Designing a minibinder for a Spirochaetota DUF493 domain-containing protein

Target sequence: MIPGLTSDTIEFPVSYTLKVIMETSKGDENNINFITEVLIAMNIPFSNWSKKKSGEGKYTSYSVDITVETLIILRLLYTEIKANPDVKFAI

Starting binder, 85 residues: SEREKRLLGFVFFAMQAATMPERELREQRPFLRMVPRDEGVSRRTFDRLWDVILRFKARVRREGIDPSSKESQRELVRAGRRAEQ

A model of the two together, with the target as the first chain:
Amino acid sequence: MIPGLTSDTIEFPVSYTLKVIMETSKGDENNINFITEVLIAMNIPFSNWSKKKSGEGKYTSYSVDITVETLIILRLLYTEIKANPDVKFAI
Amino acid sequence: SEREKRLLGFVFFAMQAATMPERELREQRPFLRMVPRDEGVSRRTFDRLWDVILRFKARVRREGIDPSSKESQRELVRAGRRAEQ
């Protein structure tokens, strides 16, 4: 039983850490609320928030563990997150 | 594991990058670099991963392949693991 490498492909549902880089100026509460509301609206479970300032404080990277049921849902998540102009990057 | 989560993020980004305009992709590079730097990924490893992204994108464009297919996922996972060696 070694299922973790049974394929070189992604098996859904998948758990990974979503990382979103946003401008710091709107504040962490506003930025985290935005990401959280997208996740809730899409029924994506999440846990374990963290943050780190980057770019000499101009940007903040928010990290959260999520579980995504399909690749289609994941692609929609990126589209919704990137629709906010304060988001510079999502991975 | 953290390595597997990092590889997953890389594969997901590479699939997005394959359909992204080149100007937009180049603007994303500094932000993409911030994530692996925070996780201790060397500049050499990042440069190899970036090369994988660019070569995959070029192949998708040239051959008209589906960047999200199982075959593409397999290619990206294998290339990402090799780049981290």
């Amino acid at each position: 039983m070694i299922p973790g490498l049974t394929s070189d492909t992604i098996e859904f549902p998948v758990s990974y850490t979503l990382k979103v880089i946003m401008e710091t100026s709107k504040g962490d509460e506003n930025n985290i609320n935005f990401i959280t509301e997208v996740l809730i609206a899409m029924n994506i479970p999440f846990s374990n928030w963290s943050k780190k300032k980057s770019g000499e404080g101009k940007y903040t990277s928010y990290s959260v563990d999520i579980t995504v049921e399909t690749l289609i849902i994941l692609r929609l998540l990126y589209t919704e997150i990137k629709a906010n102009p304060d988001v510079k990057f999502a991975i | 594991s953290e390595r597997e989560k990092r590889l997953l993020g890389f594969v997901f980004f590479a699939m997005q990058a394959a359909t992204m305009p080149e100007r937009e992709l180049r603007e994303q590079r500094p932000f993409l670099r911030m994530v692996p730097r925070d996780e201790g990924v060397s500049r050499r490893t990042f440069d190899r991963l970036w090369d994988v992204i660019l070569r995959f994108k070029a192949r998708v464009r040239r051959e008209g392949i589906d960047p999200s297919s199982k075959e593409s996922q397999r290619e990206l996972v294998r290339a990402g693991r090799r780049a981290e060696q």

The site spans a target helix (L71 to K82), several strands (including Y16, I21, F89 and I91) and the loop around D8 and I10. The binder meets it with helices 1, 2 and 4. All structures and binding effects here are computed, and none is measured. Each step mutates the working design, the best binder so far, and is compared with it.

1. Binder L32, in helix 2, rests against target F89. Is L32T a good idea or a bad one? A bad one; predicted binding drops. Threonine still reaches F89, but binder Q28 loses touch with that ring. A smaller, more polar side chain probably covers it less well.

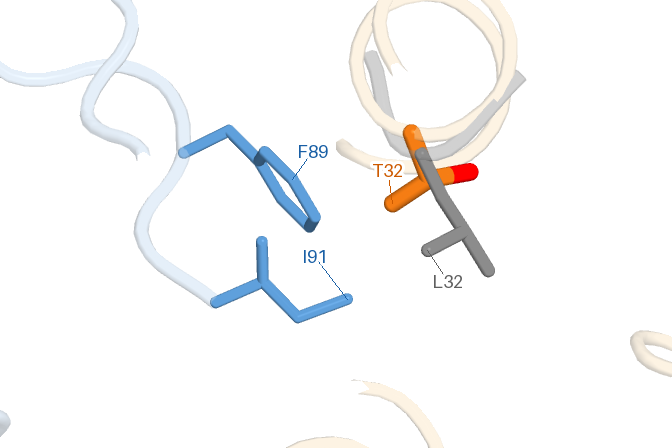
L32T beside target F89 and I91, with the old side chain gray, the new one orange and target residues blue. Here and below, any dashes link polar atoms that lie close in one sampled model; some don't hold up in repeat predictions, and the text doesn't count them.

2. In binder helix 1, F12 sits among target I10, Y16, L74 and Y78, while M15 touches target L71. Would F12S/M15K improve, impair or maintain binding? It likely impairs it severely. The model cannot place this binder with confidence, so its contacts are unknown. Both mutations put polar groups at a greasy surface, a plausible cause.

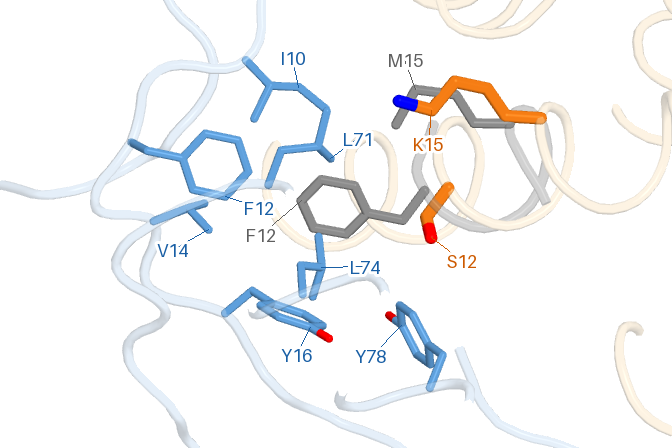
F12S/M15K with target I10, Y16, L71, L74 and Y78.

3. Binder F12 occupies that hydrophobic patch, and Q16 lies against target Y78 and hydrogen-bonds to target K82. Is F12Y/Q16N a gain, a loss or neutral? A predicted loss. The tyrosine leaves target I10 and Y16 for L71 and R75, and the asparagine holds no lasting contact. The added hydroxyl may fit poorly, the shorter amide may fall short, or both.

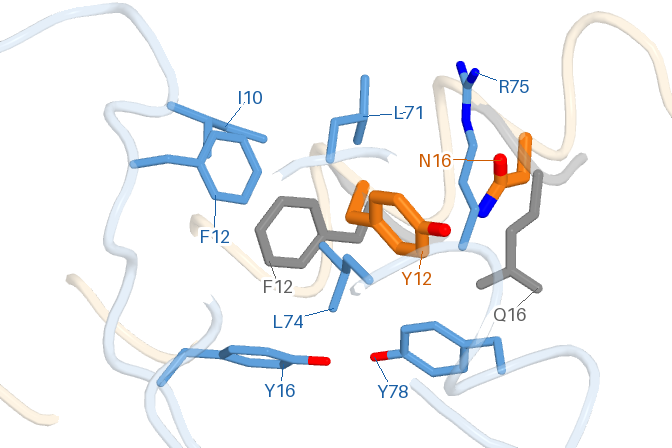
F12Y/Q16N with target I10, Y16, L71, L74, R75 and Y78.

4. Binder F31, in helix 2, contacts target I21, Y59, K88 and F89. R74, in helix 4, lies along target D8 and T9, bonding backbone to backbone with D8. What does F31D/R74E do to binding? It weakens it in the prediction. Aspartate gives up I21 and Y59, while glutamate hydrogen-bonds to T9 but leaves D8. Lost ring packing and a negative charge near D8 could each contribute.

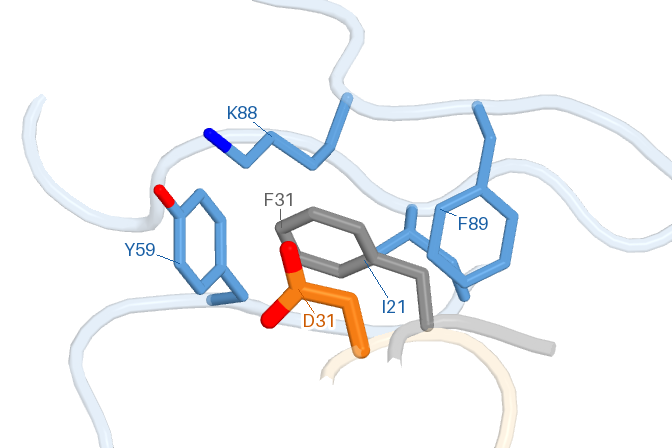
F31D with target I21, Y59, K88 and F89.

5. Binder F10, in helix 1, grazes target I91, and V35, in helix 2, touches target K19 and F89. Does F10L/V35A make the association less stable? No, predicted stability is about the same, and the working design stays. Leucine makes no lasting contact, and alanine keeps only K19. The lost contacts appear to matter little.

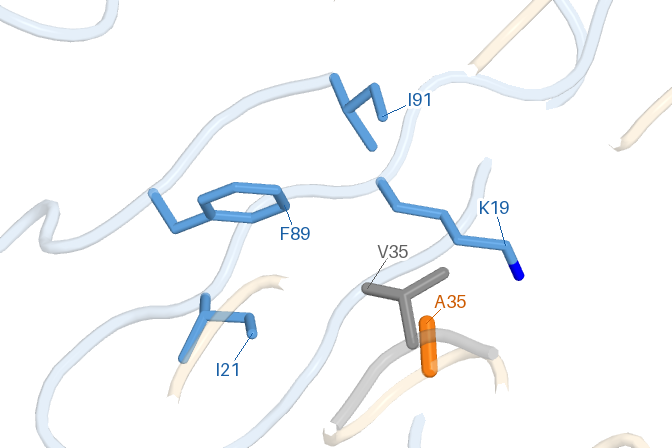
V35A with target K19, I21, F89 and I91.

6. Binder R3, in helix 1, has no regular partner, while Q16 meets target Y78 and K82. Is R3K/Q16R a good idea? Yes, predicted affinity rises, and this becomes the working design. Binder K3 also stays off the target. R16 keeps Y78 and trades the K82 hydrogen bond for one to the backbone of target A90. Arginine's reach is the likelier explanation, though neither mutation is tested alone.

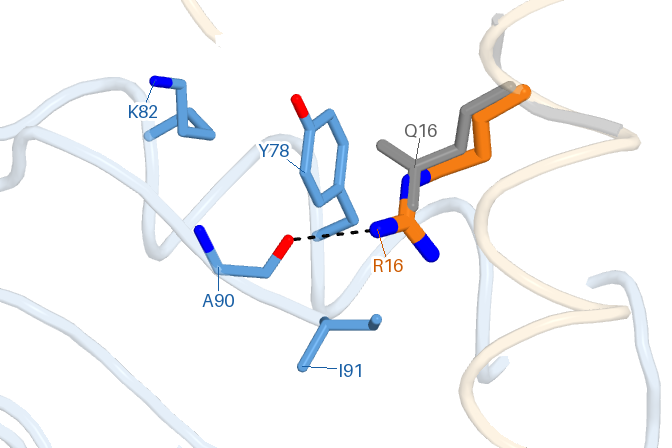
Q16R with target Y78, K82, A90 and I91.

7. Binder G9, in helix 1, brushes target Y16 and I91, and loop residue S68 hydrogen-bonds to target R75. Should G9A/S68W improve, impair or maintain binding? It likely improves it, and both mutations carry forward. Alanine's contact remains light, while tryptophan lies against target L71 and R75. The broad ring may bury more surface and alanine may steady the helix, but their shares cannot be separated.

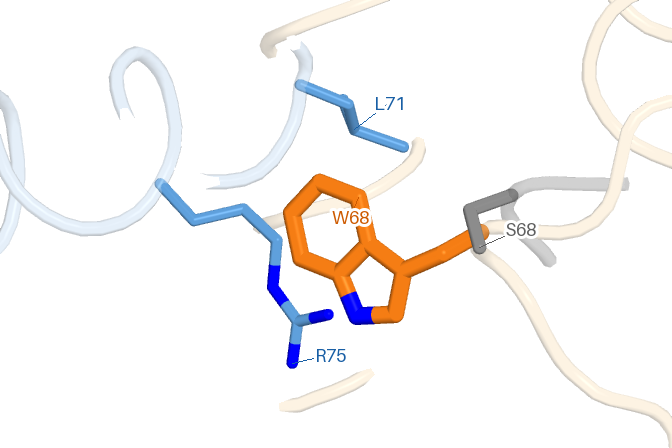
S68W with target L71 and R75.

8. Binder F12 now nestles among target I10, F12, V14, Y16 and L74, while binder R16 holds target Y78 and the A90 backbone. Does F12V/R16N count as gain, loss or neutral? Loss, by prediction. Valine reaches only L74 and Y78, and asparagine keeps Y78 without the backbone bond. Both seem too short to replace what was there.

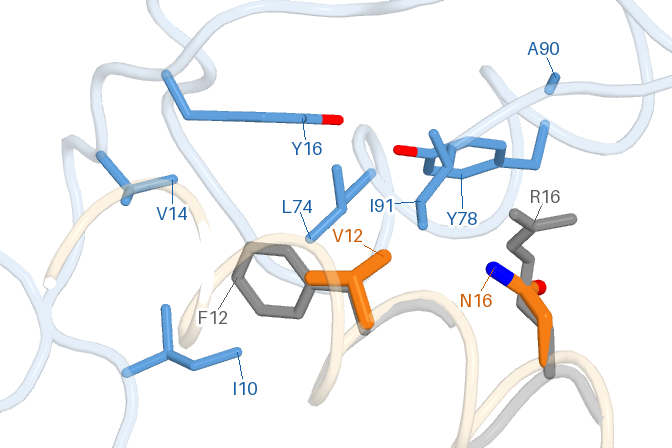
F12V/R16N with target I10, V14, Y16, L74, Y78 and A90.

9. Binder L7, in helix 1, touches target L5, and F31 lies against target I21, Y59, K88 and F89. How does L7I/F31W affect binding? Not notably; computed binding holds steady, and neither mutation is kept. Both new side chains retain the old partners, suggesting that position 31 has room for a larger ring but little use for it.

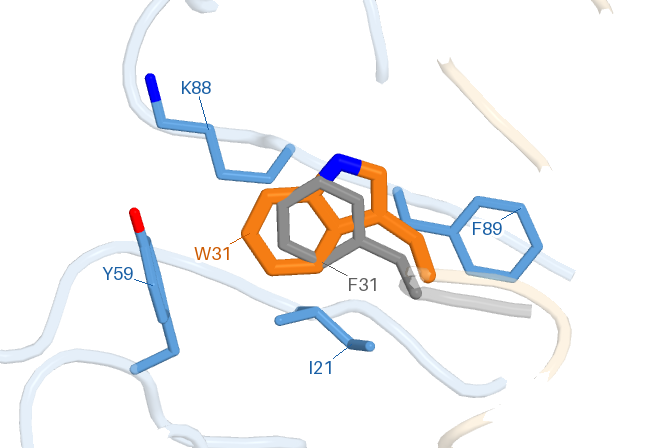
F31W with target I21, Y59, K88 and F89.

10. Binder Q28, in helix 2, leans on target F89, and Q73, in helix 4, on target I10. Does Q28R/Q73Y destabilize the association? Yes, it is predicted to be far less stable. Arginine keeps F89 but brings positive charge near target K82. Tyrosine touches target T9 and I10, while binder L8 and V11 lose I10. Charge repulsion and disturbed loop packing are both plausible causes.

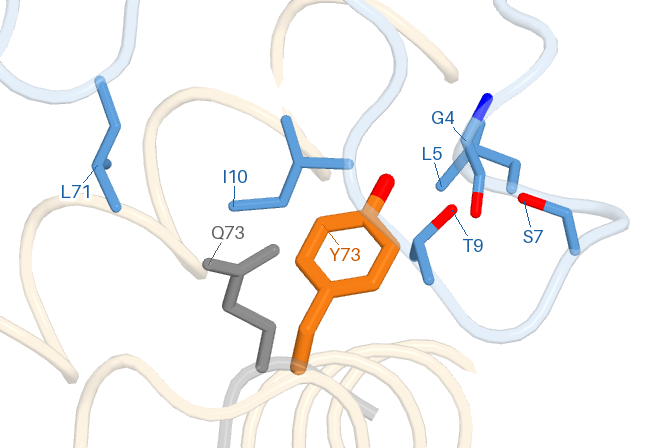
Q73Y with target L5, S7, T9, I10 and L71.

11. Binder F12 fills its hydrophobic patch, and neighboring F13 covers target F89 and I91. Good idea or bad, F12L/F13R? Bad; predicted binding falls sharply. Leucine retains target I10, Y16 and L74 but misses target F12 and V14. Arginine keeps I91 and bonds to the target T17 backbone, yet leaves F89. That bond apparently cannot make up for the lost aromatic packing.

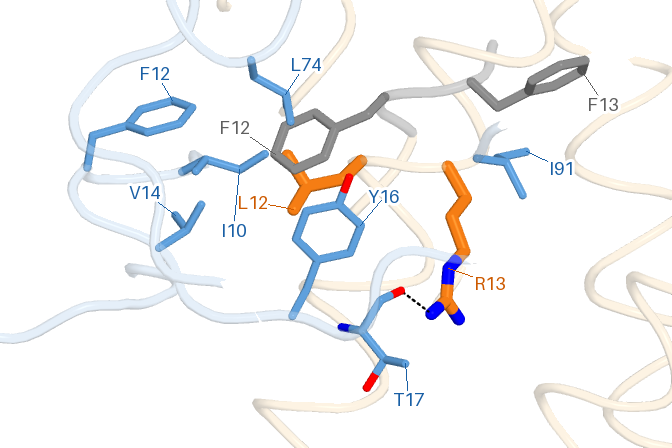
F12L/F13R with target I10, F12, V14, Y16, T17, L74 and I91.

12. Binder F31 sits against target I21, Y59, K88 and F89. Is F31Y expected to improve, impair or maintain binding? It likely maintains it, so the working design is unchanged. Tyrosine preserves those contacts and adds a hydrogen bond to Y59. Such a bond may merely replace one to water, and the ring seems to be what counts.

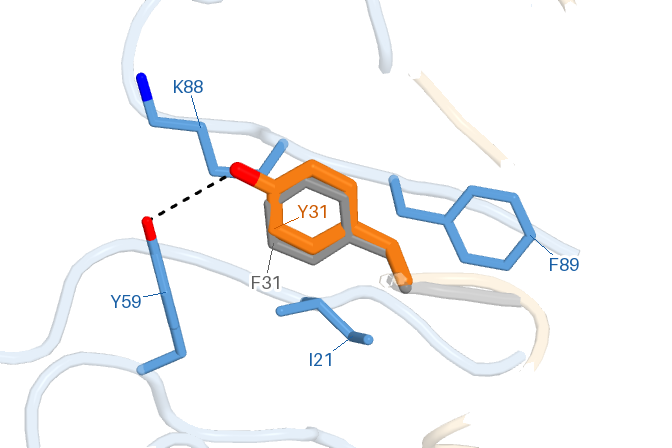
F31Y with target I21, Y59, K88 and F89.

13. Binder R16 engages target Y78 and the A90 backbone, and Q28 touches target F89. Gain, loss or neutral for R16A/Q28Y? A large predicted loss. Alanine has no lasting contact, while tyrosine keeps F89 and both packs against and hydrogen-bonds to target K82. Removing arginine's contacts is a reasonable explanation, though the tyrosine may also carry a cost.

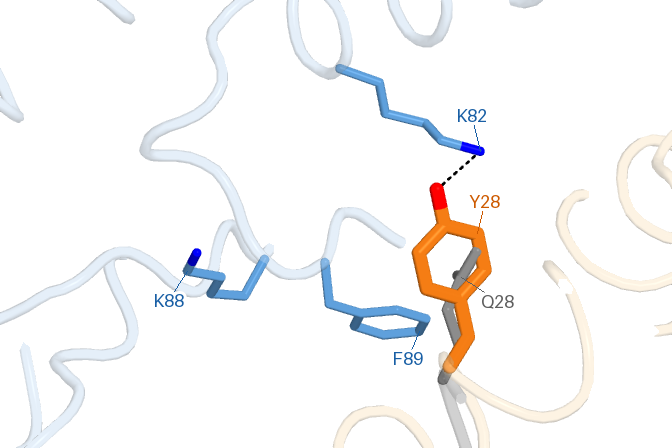
Q28Y with target K82, K88 and F89.

14. Binder R16 bridges target Y78 and A90, and R78, in helix 4, forms a salt bridge with target D8. What does R16Q/R78E do? It greatly weakens modelled binding. Glutamine keeps only Y78, and glutamate loses contact with the target. The return to glutamine forfeits the backbone bond, and the charge reversal probably turns attraction to D8 into repulsion.

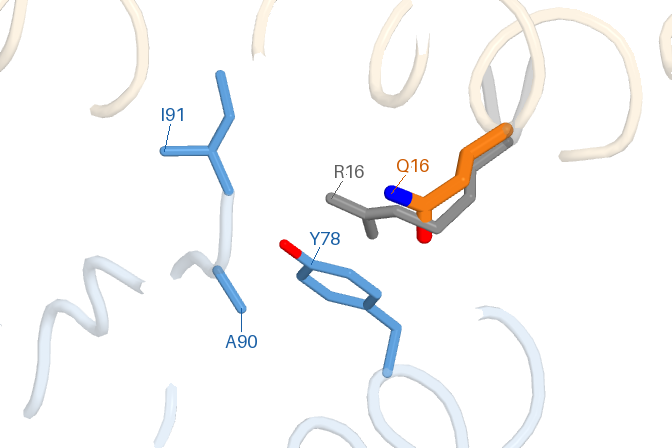
R16Q with target Y78, A90 and I91.

15. In binder helix 1, K5 rests on target Y16, and F13 on target F89 and I91. Does K5Y/F13I leave the association less stable? Yes, much less, according to the prediction. Both replacements keep the same partners, so their contacts do not explain the drop. Small losses elsewhere, including binder F12's contact with target F12, may indicate a shifted helix.

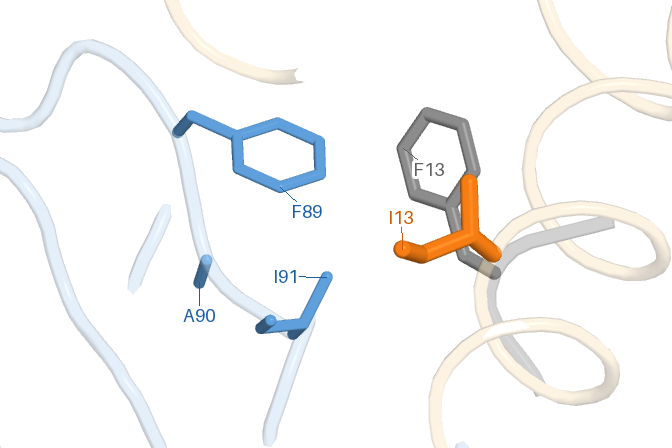
F13I with target F89, A90 and I91.

16. Binder P36, in helix 2, has no regular contact with the target. Is P36Y a good idea or a bad one? A good one; predicted affinity rises, and the mutation joins the working design. Tyrosine only skims target I91, but neighboring binder V35 picks up target I21 and F89. The benefit may be indirect, with the removal of proline letting the helix settle against the strands.

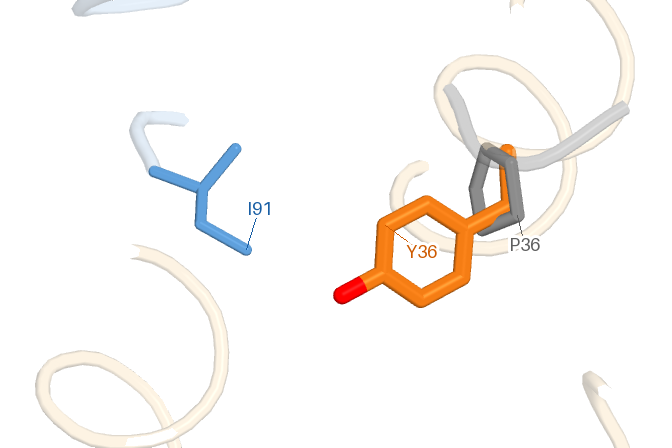
P36Y with target I91.

17. Binder A9 sits against target Y16 and I91, and R16 holds target Y78 and the A90 backbone. Would A9N/R16L improve, impair or maintain binding? It likely impairs it. Asparagine keeps I91 and bonds to the target T17 backbone but leaves Y16. Leucine keeps Y78, yet its side chain cannot hydrogen-bond to A90. Either the lost bond or a bulkier, polar residue at position 9 could be responsible.

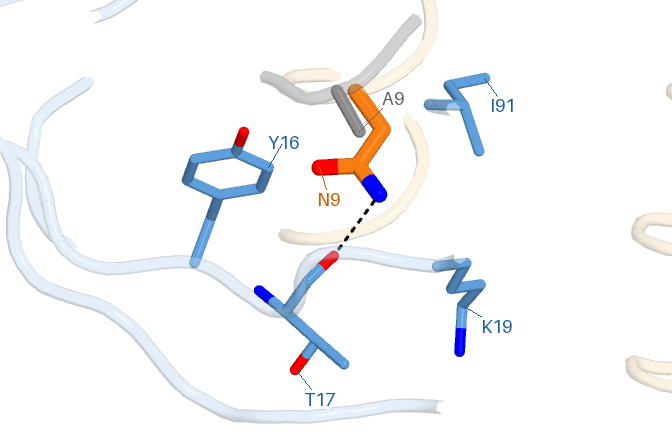
A9N with target Y16, T17, K19 and I91.

The best design overall comes from step 16 and carries R3K/G9A/Q16R/P36Y/S68W. It is predicted to bind far better than the start, with a confidently modelled interface.

Final sequence: SEKEKRLLAFVFFAMRAATMPERELREQRPFLRMVYRDEGVSRRTFDRLWDVILRFKARVRREGIDPWSKESQRELVRAGRRAEQ

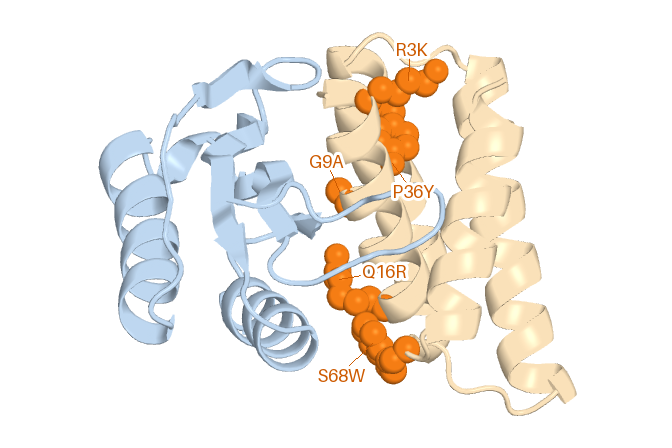
The final complex, with the target pale blue, the binder pale orange and side chains that differ from the start as orange spheres.

What does this target want from a binder? In helix 1, the predictions favor phenylalanine at position 12, in the patch around target I10, Y16 and L74, and at 13, over target F89 and I91. They also favor a small alanine at 9 and arginine at 16, reaching target Y78 and the A90 backbone. Every step that replaces F12, F13 or R16 lowers predicted binding, though each includes a second mutation.

In helix 2, they favor an aromatic ring at 31, where phenylalanine, tyrosine and tryptophan perform alike, leucine over threonine at 32, and tyrosine over proline at 36. Beyond it, they favor loop tryptophan at 68 against target L71 and R75, and helix 4 arginines at 74, 78 and 81 beside target D8, though binder R81 is never varied.

The predictions argue against shrinking or charging the main hydrophobic contacts, placing acids near target D8, or swapping binder Q28 and Q73 for bulkier residues, with the caution that these lessons come from paired mutations. An extra hydrogen bond alone is no assurance of better predicted binding.